Nanobody variants against a Clostridiaceae rhodanese-related sulfurtransferase

The binder covers a patch of this sulfurtransferase where a helix runs into a loop beside several strands, mixing hydrophobic side chains with serines and aspartates. All structures and outcomes here are computed, and none has been measured.

Target sequence: MLIIEVLQEWYKNISKSSISTGIQIETTDNCGWCVCIDLFDTAYETKNFDTVCVRKSDDNWFKCIKENGLFKGCGGIQNLEDILNVFYCWIK

Starting nanobody: QLQLVESGGGLVQAGGSMRLSCAASRNLIGLILGWHRQAPGKQRELVAKIHGDITHYADSVKGRFTISRDNTKNTVYLQMNSLKVEDTAVYYCAAAFYYTRRHYWGQGTQVTVSS

Predicted structure:
Amino acid sequence: MLIIEVLQEWYKNISKSSISTGIQIETTDNCGWCVCIDLFDTAYETKNFDTVCVRKSDDNWFKCIKENGLFKGCGGIQNLEDILNVFYCWIK
Amino acid sequence: QLQLVESGGGLVQAGGSMRLSCAASRNLIGLILGWHRQAPGKQRELVAKIHGDITHYADSVKGRFTISRDNTKNTVYLQMNSLKVEDTAVYYCAAAFYYTRRHYWGQGTQVTVSS
Repeated sequence: MLIIEVLQEWYKNISKSSISTGIQIETTDNCGWCVCIDLFDTAYETKNFDTVCVRKSDDNWFKCIKENGLFKGCGGIQNLEDILNVFYCWIK
Repeated sequence: QLQLVESGGGLVQAGGSMRLSCAASRNLIGLILGWHRQAPGKQRELVAKIHGDITHYADSVKGRFTISRDNTKNTVYLQMNSLKVEDTAVYYCAAAFYYTRRHYWGQGTQVTVSS
């Protein structure tokens, strides 16, 4: 399943059962990515998440945490899909 | 901080109607607003939500319940028609700020539908 389809299916399911604000994906000032996914009012709010931190170089890195009801991922310019795959592996 | 206070609950006969109100301590602009309910021994479930002019309803209440808002009174409503005993629950008003992702819940109001 393509990662875009995973995000669409996840939001379809939680939008029926919650007032979650959903998924925000943004570019950063330092040529990278920031992903924030609102887990409040969803079954994922209380699901355990182990922090992921990967650093291969200044432009190839990502870090994902769950904090205060939010999934938060940041990474380098090429790492958007890495961040989203961490989320996918966690929810499946 | 946002405070939400529900009112309008009580006892009603099956087939009757009731309107719940939720007063917010600030304006409703930029909020996703919802009504949830929890029956004894069951999980809380979303009943209806509104964001801007877009609404969504649970299948169990579609066609019978209507969510609306009055921005001048900072109030969200749930109009409940053709009430069934199965609608008996504590009803909670909820809000989420879209940009900050903060969520707030009211304390709930009891709705009891008698046969």

Numbering is sequential along each chain, not by an antibody scheme. Binder I32, H36, K49, A96 and H103 surround the target's loop residue I19, while binder R101 reaches across to the strands. Every change is in the binder, and each design is compared with the parent sequence, the best so far.

Q: What does L33->T + R101->H + H103->K do?

A: The design ranks far lower, with no reliable placement on the target. In the parent's CDR3, R101 hydrogen-bonds to target Q24 and H103 to target D38, while L33 in CDR1 only grazes target I19. Disturbing those bonds may be responsible, but the changes cannot be separated.

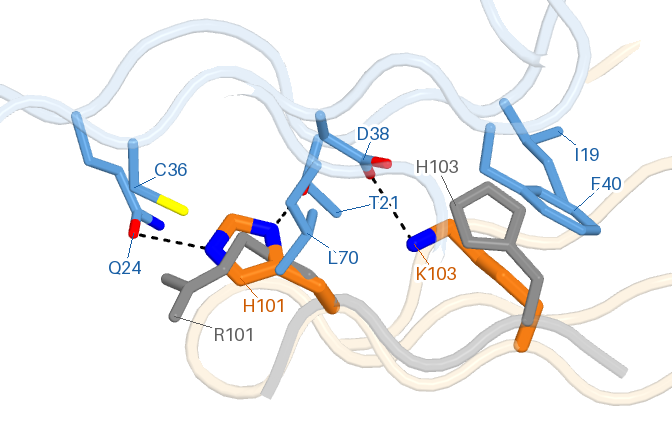
R101->H and H103->K near target I19, Q24 and D38, with old side chains gray, new ones orange and target residues blue. In every panel, a dashed line is a polar contact in that particular model; the text goes by what most predictions agree on, which may be fewer bonds.

Q: How does I32->L + K49->L + A95->Y fare?

A: It is expected to reduce affinity greatly, and its binding position is uncertain. Leucine cannot make the hydrogen bonds from K49, in CDR2, to the backbone of target S15 and S18. The design also reshapes I32, which rests against target I19 and T21, and enlarges A95 at the fringe of the interface.

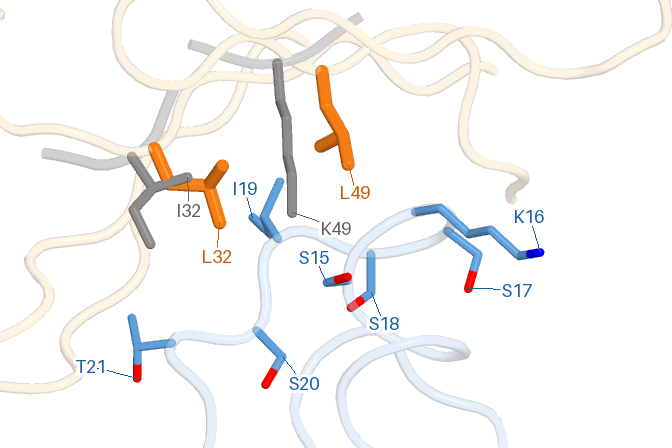
K49->L and I32->L beside target S15 through T21.

Q: What about A94->Y alone?

A: This ranks far lower, and no convincing complex emerges. Binder A94, at the base of CDR3, just brushes target I19, so the likely problem is a lack of room for an aromatic ring.

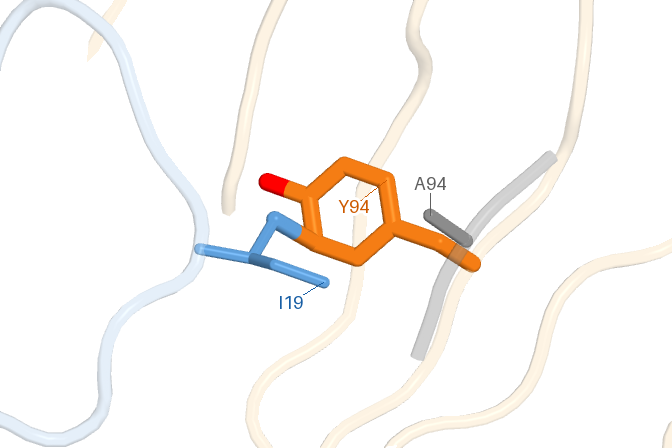
A94->Y near target I19.

Q: What follows from A94->V + A96->Q + R101->D?

A: Predicted affinity falls sharply, and the new contacts are unresolved. Glutamine puts a longer, polar side chain where A96 meets hydrophobic target I19, and valine adds bulk nearby. Aspartate reverses the charge next to target D38, which may cause repulsion.

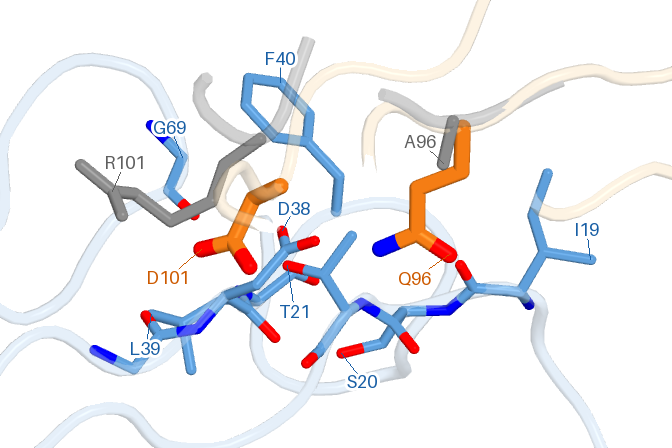
R101->D and A96->Q, overlaid on the parent's pose, near target I19, T21 and D38.

Q: Does Y98->K make a difference?

A: The ranking is about the same, and the parent sequence stays. Lysine lies against target T21 as tyrosine does, suggesting that this CDR3 contact needs no ring.

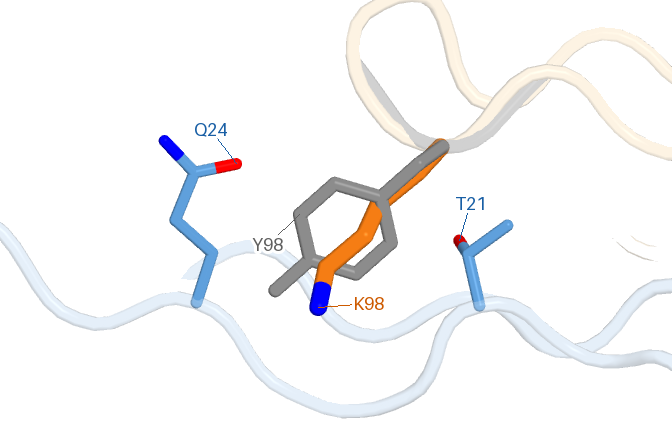
Y98->K near target T21 and Q24.

Q: Where does I32->T + A95->F + H103->Y rank?

A: Far lower, without a trustworthy bound arrangement. Binder H103 fits against target I19, D38 and F40, where tyrosine may be too long to keep the D38 hydrogen bond. Threonine also offers target I19 less hydrophobic surface, and phenylalanine could crowd the base of CDR3.

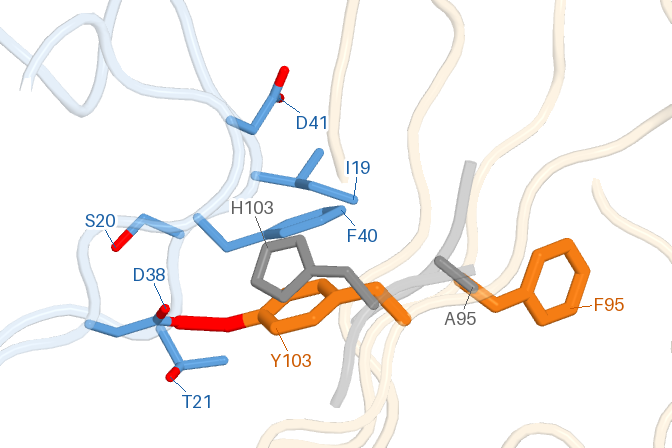
H103->Y and A95->F near target I19, D38 and F40.

Q: What is the effect of L31->Y?

A: It is expected to enhance affinity and enters the parent sequence. Neither residue at this CDR1 position touches the target consistently, so the contacts do not explain the gain.

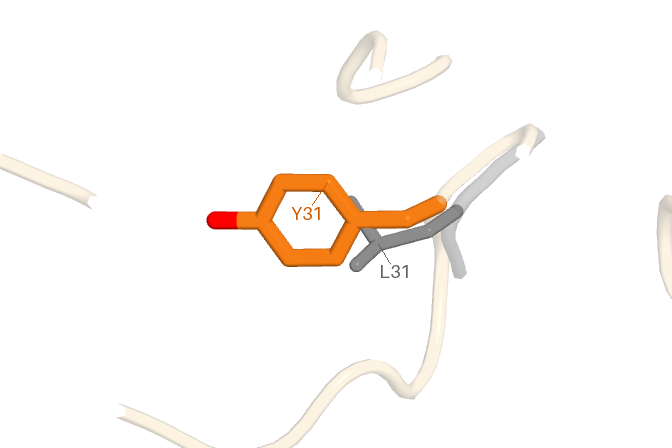
L31->Y, with no target residue close enough to draw.

Q: How does I32->L + K49->D + R101->N compare?

A: It ranks far below the new parent and cannot be placed with confidence. Aspartate cannot donate K49's hydrogen bonds to the target backbone, and asparagine lacks R101's reach and positive charge near target Q24 and D38. Leucine's different branching could also disturb the fit against target I19.

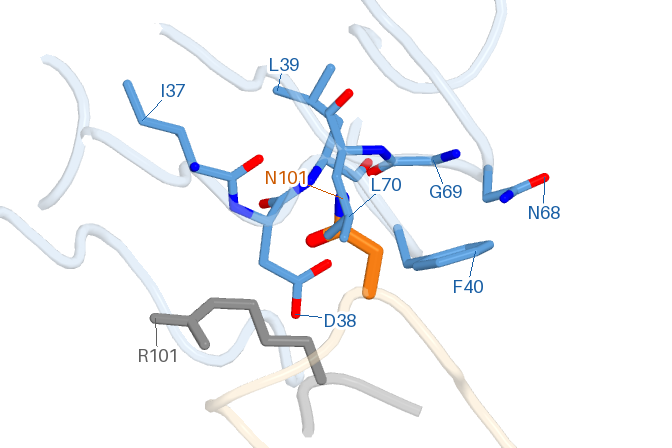
R101->N, overlaid on the parent's pose, near target D38, F40 and L70.

Q: And I32->Y + R101->K + H103->Y?

A: A large reduction in affinity is predicted, with no dependable binding geometry. Both tyrosines add bulk at positions that touch target I19. Lysine keeps R101's charge but lacks its flat guanidinium group, which may matter near target Q24.

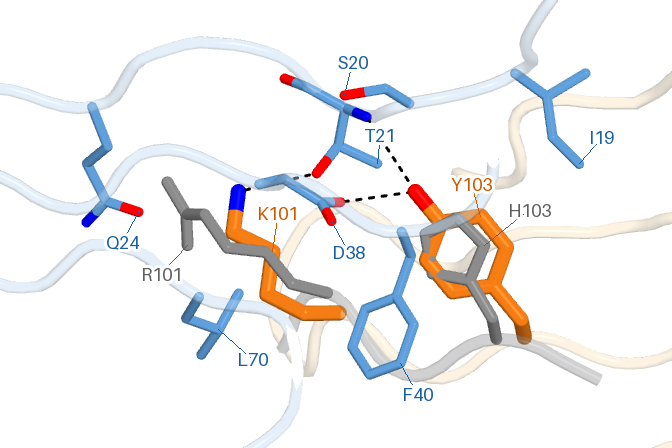
H103->Y and R101->K near target I19, Q24 and D38.

Q: What happens with R101->H by itself?

A: It ranks about level and is not adopted. Histidine gives up contact with target C36 but hydrogen-bonds to T21 and Q24 and still meets D38 and L70. This suggests that the first design's drop involves L33->T or H103->K.

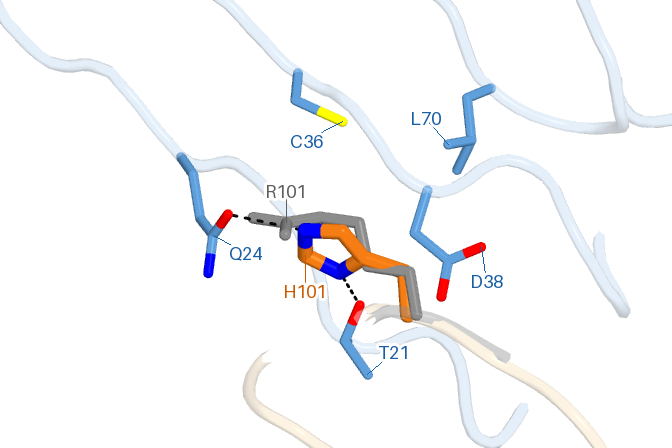
R101->H among target T21, Q24, C36, D38 and L70.

Q: What comes of I32->H + K49->S + F97->T?

A: The design ranks lower. Binder H32 gains a hydrogen bond to the backbone of target S20 but loses the packing against I19. The short serine loses K49's bonds to target S15 and S18, while binder position 97 still only skims target T21. The losses plausibly outweigh the new bond.

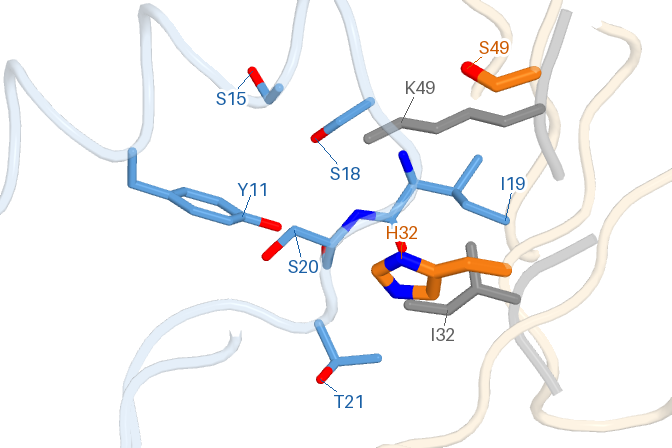
I32->H and K49->S near target S15, S18, I19 and S20.

Q: How about R101->L?

A: This is expected to reduce affinity. Leucine still touches target T21, C36 and L70, but loses the Q24 hydrogen bond and the D38 contact. A new backbone hydrogen bond linking binder Y98 to target Q24 apparently does not compensate, suggesting that position 101 needs more than hydrophobic packing.

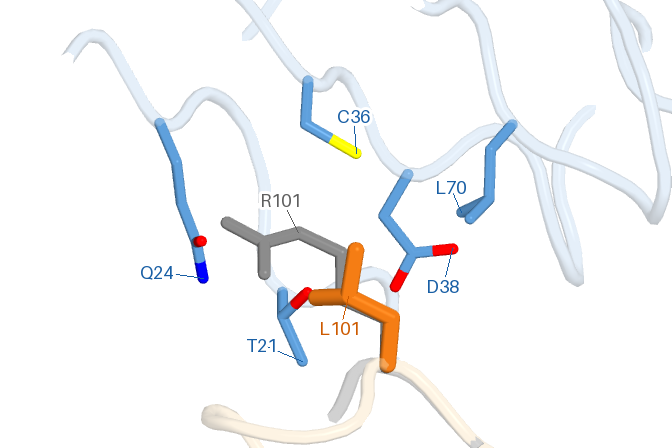
R101->L near target T21, Q24, C36 and L70.

Q: What does F97->D do?

A: It ranks higher and joins L31->Y in the parent sequence. Either residue makes only glancing contact with target T21. However, binder R101 now hydrogen-bonds to T21's side chain and backbone, while leaving target C36 and D38. The benefit may therefore be indirect, through a shift in CDR3.

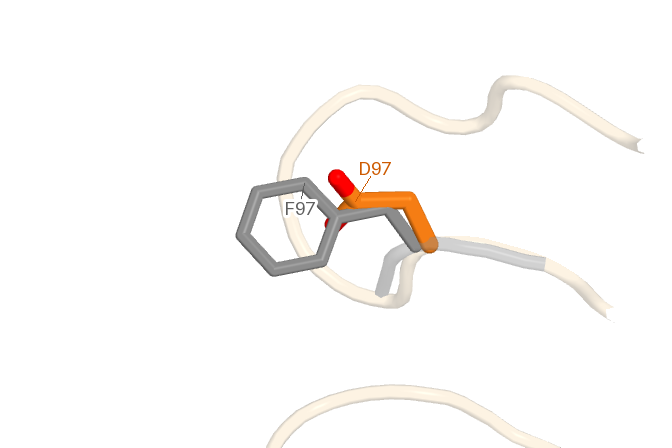
F97->D, with no target residue within drawing range.

Q: Where does H51->D + Y98->K + R101->H land?

A: It is expected to enhance affinity, and all three changes carry forward. Binder position 51, in CDR2, has no lasting target contact before or after, and K98 eases away from target T21. H101 keeps hydrogen bonds to target T21 and Q24 but loses L70. The latter two changes are neutral alone in earlier parents, hinting at H51->D or a combined effect, which the contacts cannot settle.

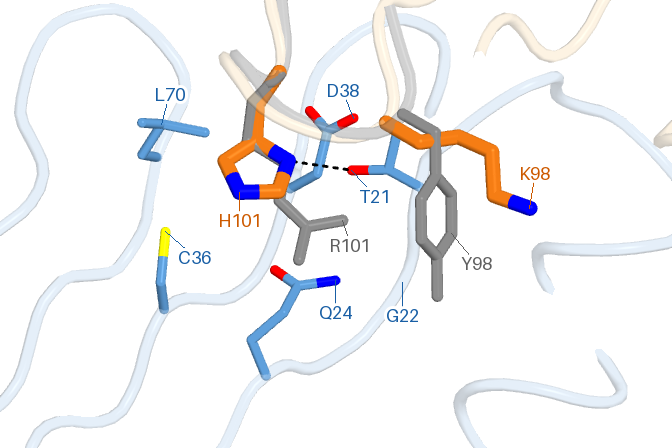
R101->H and Y98->K near target T21, Q24 and D38.

Q: How does D53->S + I54->Y + D97->F fare?

A: Predicted affinity is essentially unchanged, so the parent sequence stands. Neither CDR2 position engages the target steadily, F97 grazes target T21 as D97 does, and binder H101 gains contact with target D38. Aspartate at 97 thus seems dispensable in this combination.

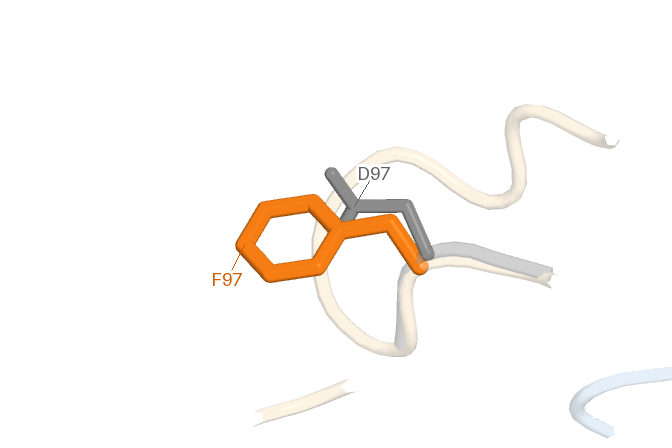
D97->F, with no target residue near enough to show.

Q: What is the result of H56->F + A96->V + H101->R?

A: It ranks far lower. Phenylalanine in CDR2 keeps the contact with target K16, and arginine keeps the bonds to target T21 and Q24. Valine touches target T21 as well as I19, while binder H36 loses its contact with I19. Valine may be crowding the loop, though no design tests it alone.

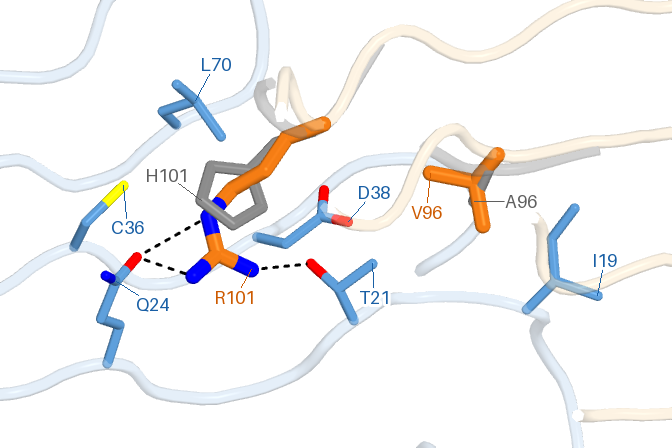
H101->R and A96->V near target I19, T21 and Q24.

The best design overall carries L31->Y + H51->D + F97->D + Y98->K + R101->H. It ranks far higher than the start, and its interface is predicted with moderate confidence.

Final sequence: QLQLVESGGGLVQAGGSMRLSCAASRNLIGYILGWHRQAPGKQRELVAKIDGDITHYADSVKGRFTISRDNTKNTVYLQMNSLKVEDTAVYYCAAADKYTHRHYWGQGTQVTVSS

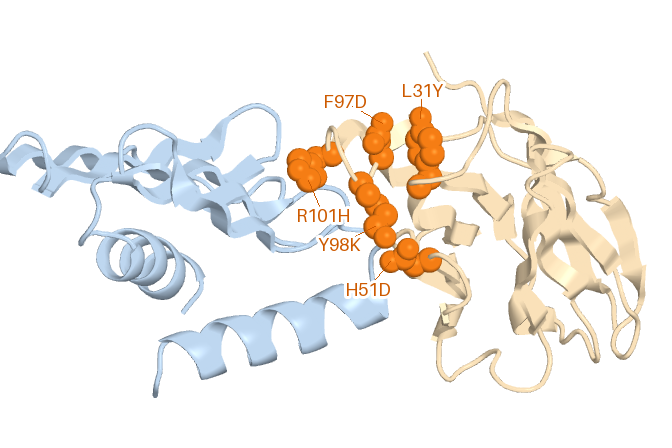
The final complex, with the target pale blue, the binder pale orange and side chains that differ from the start as orange spheres.

The predictions favor a close fit around target I19, with hydrophobic isoleucine at binder position 32 and small alanines at 94 and 96. Around this core, they favor a long hydrogen-bond donor, K49, for the backbone of target S15 and S18, and histidines at 36 and 103 for target D41 and D38. Binder L46 covers target S17 and S18, H56 meets target K16, and W105 meets target D41. Position 101 suits histidine or arginine, which both hydrogen-bond to target Q24.

Positions with little direct contact, such as binder 31, 51 and 97, leave room for variation. The predictions argue against a bulky ring at 94 or a purely hydrophobic side chain at 101. Less certainly, since these changes come only in combinations, they also disfavor enlarging 95 or 96 and replacing I32, K49 or H103.